Stepwise replacements in a minibinder against a VOC family protein

The target was a bacterial VOC family protein.

Target sequence: MEIRGLCPLLGVFDMPRSVRFYCDNLGFEIHQRSATYAVEDGVELFHWAWLRRDDAELMLNTAYDEGQRPDLENLMRVAAHQDTTLYLACPDVDGAYEELKAKGVSCEPPQTAWYGMRQLSMRDPDGFGVVLQWRAE

Starting binder sequence: MDELDIFEPADKDSDEQREEIVEKQFRVFLKLTIKLLKKKVKKGASKEEIIKIILQLLKQAAKVFPKEEIKKLAKEIKEEILEKYFD

Predicted structure:
């Protein structure tokens, strides 16, 4: 058996919010997406996206059944995602932090874990952990 | 990055790990609840609207957390939202 990659599918409440996080903040690009089903305040709404940056990739899909986003987010789902973390290989963690600061993104400074990894840790809008890391010097 | 397997987890048994996970989930849910409610109040939501949202959030929590945690959640919401903003 040969396995040649990983591309997680994340359930998200608000596709534009998640696209801002992964694309605007973290520099992912939309490789493919589903068709636009509505436009809201000049923003196209779609249910699915495939995102890529360098060798990293993930997919986003809306996590609701009604065909439109409900007004009240399911906070239990968000809280439950705290046990799921994406680790992204990022050779220049401190440089990534400075880039995010320059974009006005609020995040805690990098820290070095006891096992020798430099880590920039954050949460995506749906509560999934996101860690940019590389071996400390 | 193939060296990620050098991570050594804390010295805890499986029951302790489950209790820690549930406790953390409750704390995250509480934080998110207070943040959501404060944002709604700041944007002008009425007391009646806030109470409706509180009941929905308590219903979500009651499916997962024990009664003691639900009482703690309700107390925190009362103190941080209802008493602080609505007397």
């Amino acid at each position: 058996m040969e396995i040649r990659g990983l591309c997680p599918l994340l359930g998200v409440f608000d596709m534009p919010r998640s696209v801002r996080f992964y694309c605007d903040n973290l520099g992912f690009e939309i490789h493919q997406r589903s068709a636009t089903y509505a436009v809201e305040d000049g923003v196209e709404l779609f249910h699915w996206a495939w995102l890529r940056r360098d060798d990293a990739e993930l997919m986003l899909n809306t996590a609701y059944d009604e065909g439109q986003r409900p007004d009240l987010e399911n906070l239990m789902r968000v809280a439950a995602h705290q046990d799921t973390t994406l680790y992204l290989a990022c050779p220049d963690v401190d440089g990534a932090y400075e880039e995010l600061k320059a974009k006005g993104v609020s995040c805690e400074p990098p820290q070095t874990a006891w096992y020798g990894m430099r880590q920039l840790s954050m949460r995506d809008p749906d509560g999934f952990g996101v860690v940019l890391q590389w071996r400390a010097e | 990055m193939d060296e990620l397997d050098i991570f050594e987890p804390a010295d805890k048994d499986s029951d302790e790990q489950r209790e820690e996970i549930v406790e953390k989930q409750f704390r995250v849910f509480l934080k998110l609840t207070i943040k959501l409610l404060k944002k709604k109040v700041k944007k002008g939501a009425s007391k009646e609207e806030i109470i409706k949202i509180i009941l929905q959030l308590l219903k979500q929590a009651a499916k997962v957390f024990p009664k003691e945690e639900i009482k703690k959640l309700a107390k925190e919401i009362k103190e941080e939202i209802l008493e602080k903003y609505f007397d």

All structures and outcomes here were computed, and none was measured in an experiment.

Step 1. With L4V/F29R/Q60M, predicted binding weakened. In the parent, binder F29 lay against target L75 and M76, and binder Q60 hydrogen-bonded to the L75 backbone. The variant could not be placed reliably on the target. Putting a charge against hydrophobic residues and removing a polar partner for the backbone were both plausible costs.

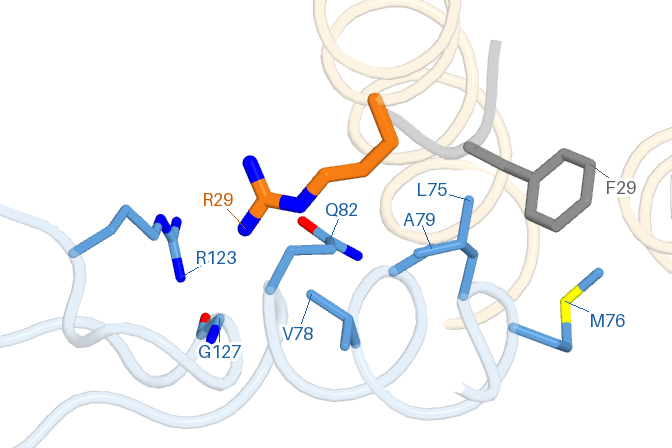
F29R overlaid on the parent's pose near target L75, M76 and A79, with the old side chain gray, the new one orange and target residues blue. Throughout, dashed lines are the polar contacts of just the one model drawn; the text follows the consensus of the predictions, so the two can differ.

Step 2. In the E8A/Q25M/F29E variant, predicted recognition of the target was poorer. Binder E8 had touched target W114, and binder Q25 had touched target Q82. Again no dependable pose emerged. Either charge at binder position 29 had now accompanied a loss, suggesting that target L75 and M76 preferred a nonpolar neighbor.

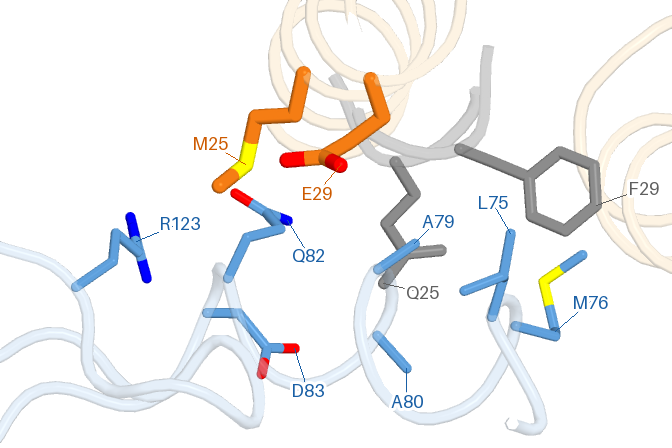
F29E and Q25M overlaid on the parent's pose near target L75, M76 and Q82.

Step 3. Edited by K24H/Q56N/F65L, the binder was expected to bind about as strongly as the parent. Binder H24 stayed against target Q82 without the lysine's like charge near target R123, and binder N56 still reached target L72. Binder L65 lost its hold on target M76, while binder Q60 gained contacts with target E73 and N74. These effects may have canceled, and the starting design remained the parent.

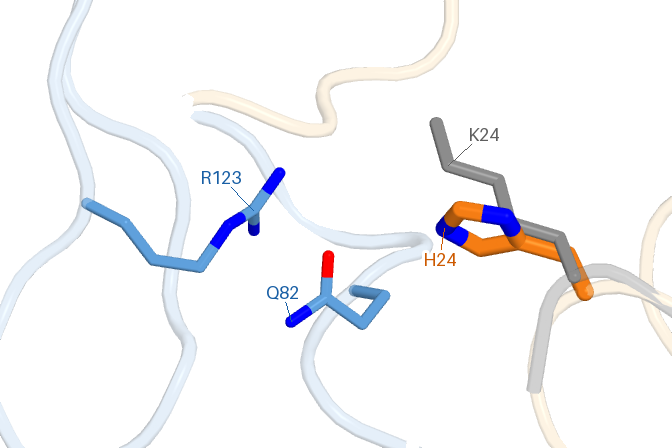
K24H beside target Q82 and R123.

Step 4. Modelled engagement of the target by the E3P/V28A/L57Q variant intensified greatly. Binder L57, in helix 2, had only rested against target L75. Glutamine kept that contact and added hydrogen bonds to the backbone of target E73 and L75, although binder Q60 lost its own bond to L75. An amide can both donate and accept hydrogen bonds, which suits exposed backbone.

In binder helix 1, the smaller A28 touched target Q82 as well as A79, and Q25 bonded to the backbone of target A80, perhaps reflecting a closer fit. Binder P3 made no lasting contact. The new bonds offered an explanation, but no replacement was tested alone. This variant became the parent.

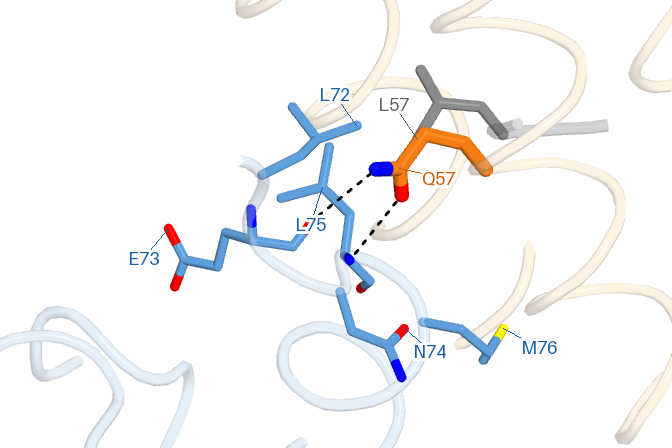
L57Q beside target E73, N74 and L75.

Step 5. The binder bearing M1F/L4E/Q25L underperformed the parent in the prediction. Binder L25 lay across target M76, A79 and A80, but gave up the glutamine's bond to the A80 backbone, and both it and binder A28 lost touch with target Q82. Binder positions 1 and 4 stayed clear of the target. Whether the trade at position 25 caused the decline was uncertain.

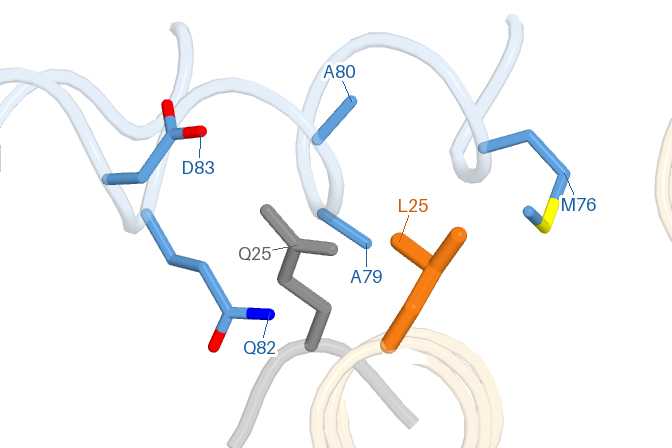
Q25L beside target M76, A79, A80 and Q82.

Step 6. Relative to the parent, M1Y/L4E/Q56Y was predicted to favor complex formation. Binder Y56 lay against target L72 as the glutamine had, while binder I53 lost that contact. An aromatic ring offers a leucine a broad nonpolar face, which may have helped. Binder Y1 and E4 made no steady contact. All three replacements were carried forward.

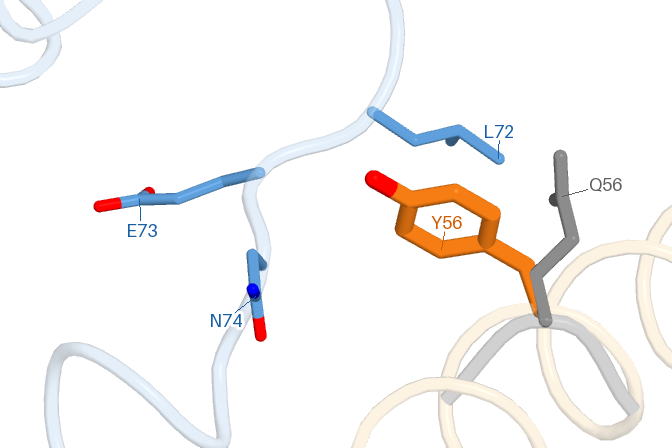
Q56Y beside target L72, E73 and N74.

Step 7. With Y1F/L32R/Q57E, predicted binding weakened sharply. Binder L32 had covered target V78 and A79, and binder Q57 had bonded to the backbone of target E73 and L75. The variant had no reliable pose. Arginine would bring charge to a nonpolar patch, and glutamate, unlike glutamine, normally cannot donate a hydrogen bond to a backbone carbonyl. Either could have been responsible.

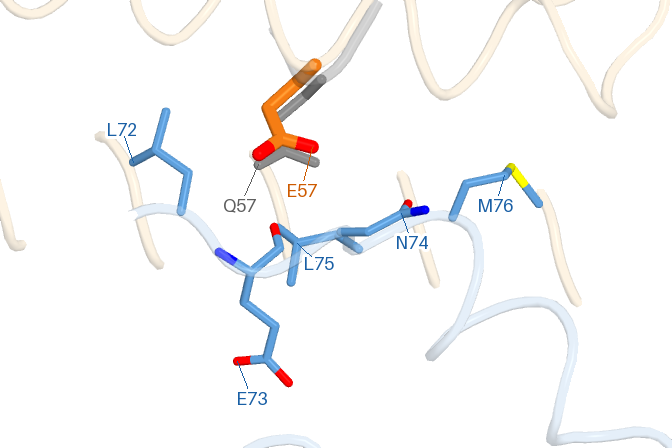
Q57E overlaid on the parent's pose near target E73 and L75.

Step 8. In the Y1H/Q60L/A61I variant, computed recognition of the target was much poorer. Binder L60 still touched target N74 but could not hydrogen-bond to it as the glutamine had. Binder I61 pressed on target M76, which alanine had only grazed, and binder V64 lost that contact. Crowding around M76 and the missing bond may have outweighed a new bond from binder Y56 to the target L72 backbone.

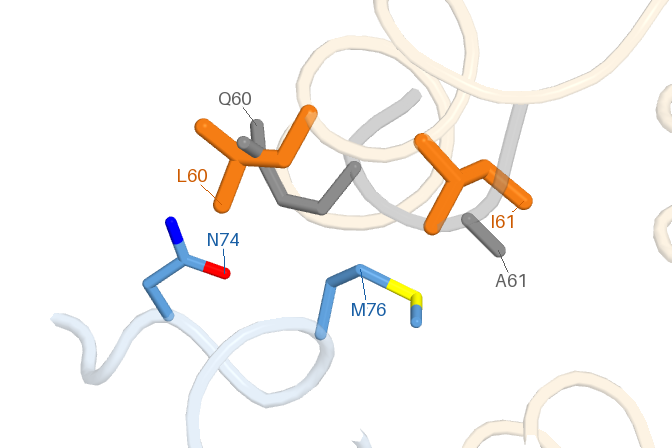
Q60L and A61I beside target N74 and M76.

Step 9. Edited by F7R/Q25L/T33V, the binder was expected to bind more strongly. Binder L25 spanned target M76, A79 and A80, where glutamine in this parent had touched only A80. Binder V33, with a methyl in place of threonine's hydroxyl, settled against target L75. Binder Y56 gained a bond to the target L72 backbone, and binder R7 made no steady contact.

Broader hydrophobic coverage was a plausible cause. Q25L had also been part of the loss in step 5, but with different companions and at the cost of a backbone bond that this parent already lacked. This variant became the parent.

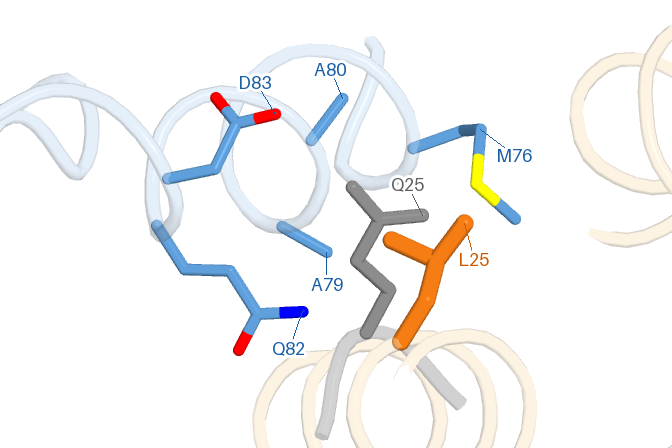
Q25L beside target M76, A79 and A80.

Step 10. Modelled engagement of the target by the D2S/P66S/A74L variant persisted essentially unchanged. None of these binder positions, two in loops and one in helix 3, held on to the target before or after, which fitted the neutral result. The parent was kept.

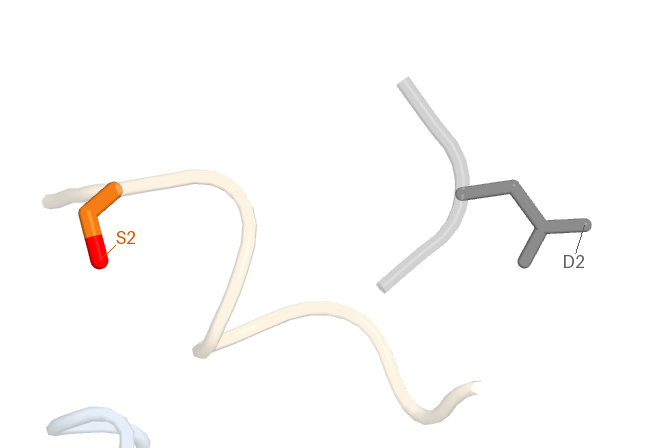
D2S with the parent overlaid on the new pose, and no target residue near enough to be drawn.

Step 11. The binder bearing L32I/L36I/V64A underperformed the parent in the prediction. Binder I32 still met target L75, V78 and A79, and binder I36 still met L75, but the shorter A64 only brushed target M76. Thinner coverage of M76, or a poorer helical fit of the beta-branched isoleucines, may have explained the decline. New contacts from binder Y1 to target Y87 and Y115 did not make up for it.

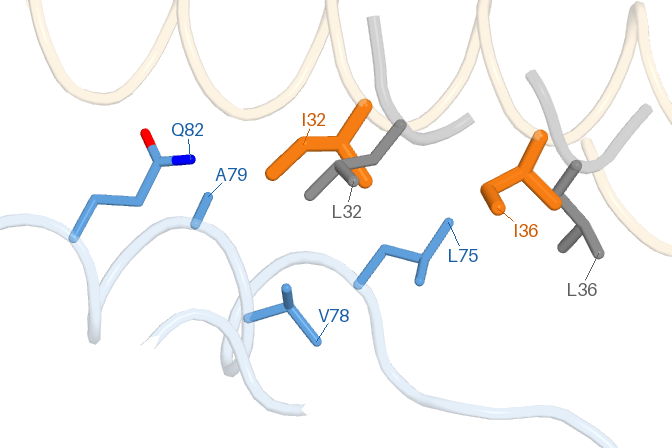
L32I and L36I beside target L75, V78 and A79.

Step 12. Relative to the parent, L32K/I53L/F65Y was predicted to strongly disfavor complex formation. Binder K32 kept target V78 and A79 but lost L75. Binder L53 made fuller contact with target L72, binder Y65 stayed on target M76, and the binder's N-terminus gained contacts. As in step 7, charge at position 32 was a likely liability, though the tyrosine's hydroxyl near M76 could have contributed.

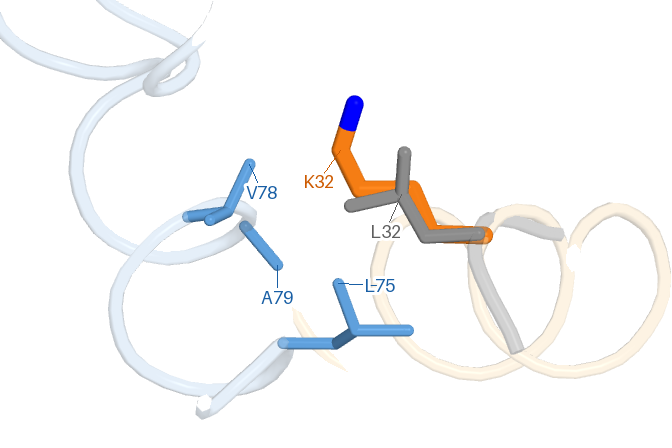
L32K beside target L75, V78 and A79.

Step 13. With E4L/A28H/L32M, predicted binding weakened. Binder E4 had rested on target Y115, whereas L4 only skimmed target W114. Binder H28 reached target Q82 in addition to A79, and binder M32 kept the leucine's partners. The contacts did not clearly explain the loss, although a bulky residue at position 28 may have hindered close approach to the target helix.

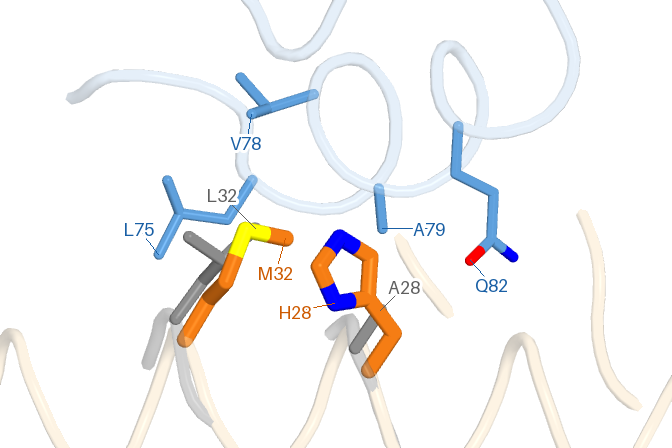
L32M and A28H beside target L75, V78, A79 and Q82.

Step 14. In the L36F/I53M/Q57K variant, computed recognition of the target was far poorer. Binder L36 had lain against target L75, binder I53 had grazed target L72, and binder Q57 had bonded to the neighboring backbone. No trustworthy pose was found. Lysine is longer than glutamine, charged and unable to accept hydrogen bonds, so it may have fitted badly. The larger F36 could also have crowded L75.

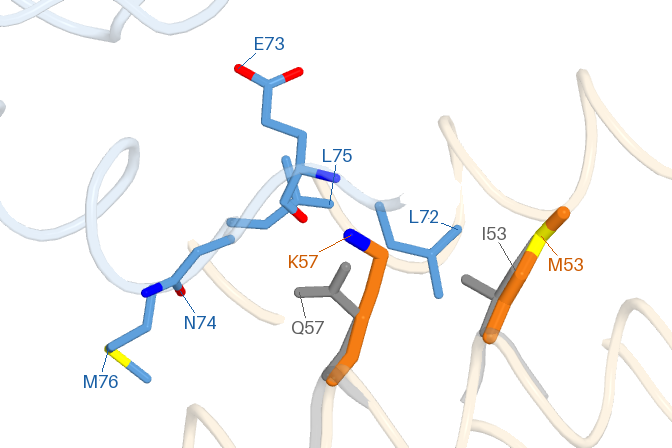
Q57K and I53M overlaid on the parent's pose near target L72, E73 and L75.

Step 15. Edited by P3L/L25F/Q57K, the binder was expected to bind much less strongly. Binder P3 had touched target Y115, and binder L25 had covered target M76, A79 and A80. This variant also lacked a dependable pose. A second large loss involving Q57K strengthened the case for glutamine, without clearing the other replacements.

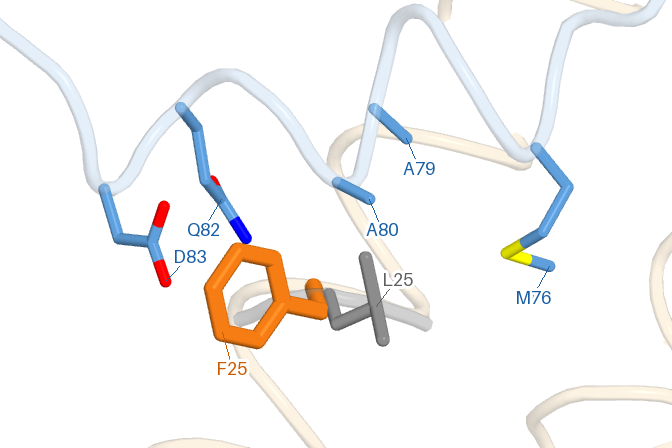
L25F overlaid on the parent's pose near target M76, A79 and A80.

Step 16. Modelled engagement of the target by the P3S/L25F/F29W variant waned markedly. Binder S3 lost the contact with target Y115. Binder F25 and W29 kept the same partners, including target M76, but binder Y56 lost its bond to the target L72 backbone. Two enlarged side chains a helical turn apart may have shifted the binder's seating.

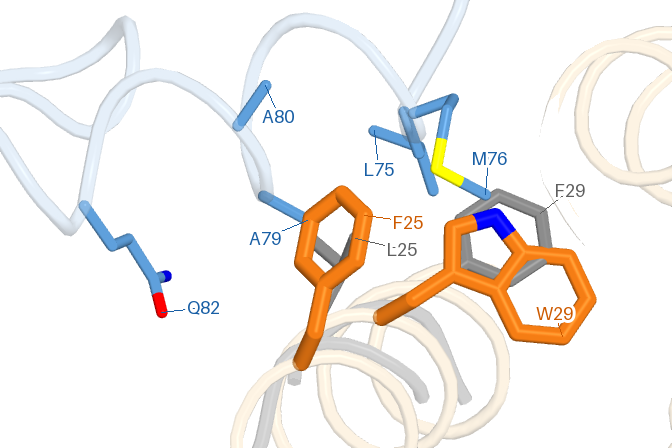
L25F and F29W beside target L75, M76, A79 and A80.

Step 17. The binder bearing F29Y/Y56E/F65Q fell far below the parent in the prediction. Binder Y29 stayed on target L75 and M76, E56 on target L72, and Q65 on M76, but each brought more polarity to a hydrophobic partner. The bonds from binder position 56 to the L72 backbone and from binder Q57 to the L75 backbone both disappeared. Packing and backbone recognition probably suffered together.

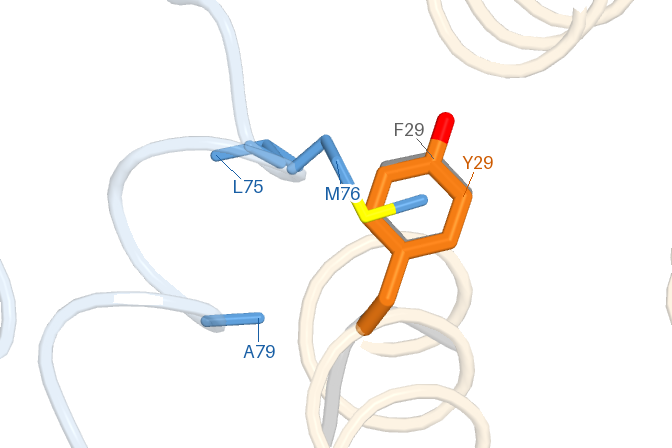
F29Y beside target L75, M76 and A79.

Step 18. Relative to the parent, Y1I/F29L/A61Y was predicted to strongly disfavor complex formation. Binder Y1 had touched target M117, binder F29 had covered target L75 and M76, and binder A61 had just reached M76. The variant could not be placed with confidence. Leucine may have underfilled position 29, while tyrosine at 61, like isoleucine in step 8, may have crowded M76.

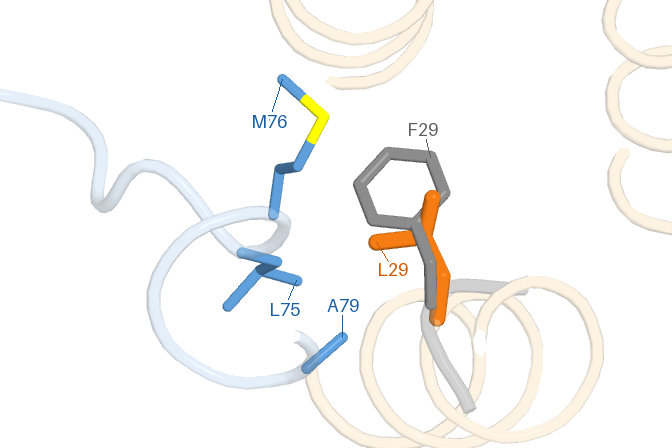
F29L overlaid on the parent's pose near target L75, M76 and A79.

The best design overall came from step 9 and carried M1Y/E3P/L4E/F7R/Q25L/V28A/T33V/Q56Y/L57Q. It was predicted to bind far better than the starting design, with a confidently modelled interface.

Final binder sequence: YDPEDIREPADKDSDEQREEIVEKLFRAFLKLVIKLLKKKVKKGASKEEIIKIILYQLKQAAKVFPKEEIKKLAKEIKEEILEKYFD

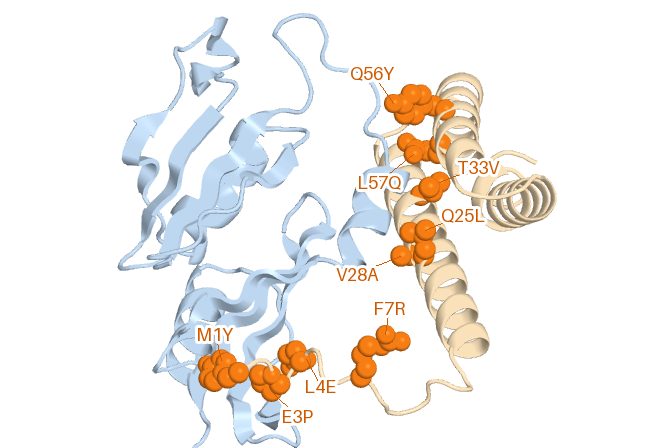
The whole final complex, with the target pale blue, the binder pale orange and side chains that differ from the start as orange spheres.

Because replacements always came in groups, the preferences at single positions remained inferences. The predictions favored a close hydrophobic fit over target L75, M76, V78, A79 and A80. Binder helix 1 supplied it through L25, a small A28, F29, L32, V33 and L36, while binder V64 and F65 helped cover M76. Every variant that replaced F29 or L32 fared worse, even with conservative replacements.

Along target L72 to L75, the predictions favored uncharged side chains able to hydrogen-bond. Binder Q57 bonded to the backbone of E73 and L75, aromatic Y56 both covered L72 and bonded to its backbone, and Q60 lay beside N74. Contacts from binder Y1, P3 and E4 to target M117 and Y115 varied between models and seemed secondary.

The changes to avoid, on these predictions, were charge at binder positions 29, 32, 56 and 57, aromatic bulk at 25, larger side chains at 28 and 61, and thinner or more polar coverage of target M76.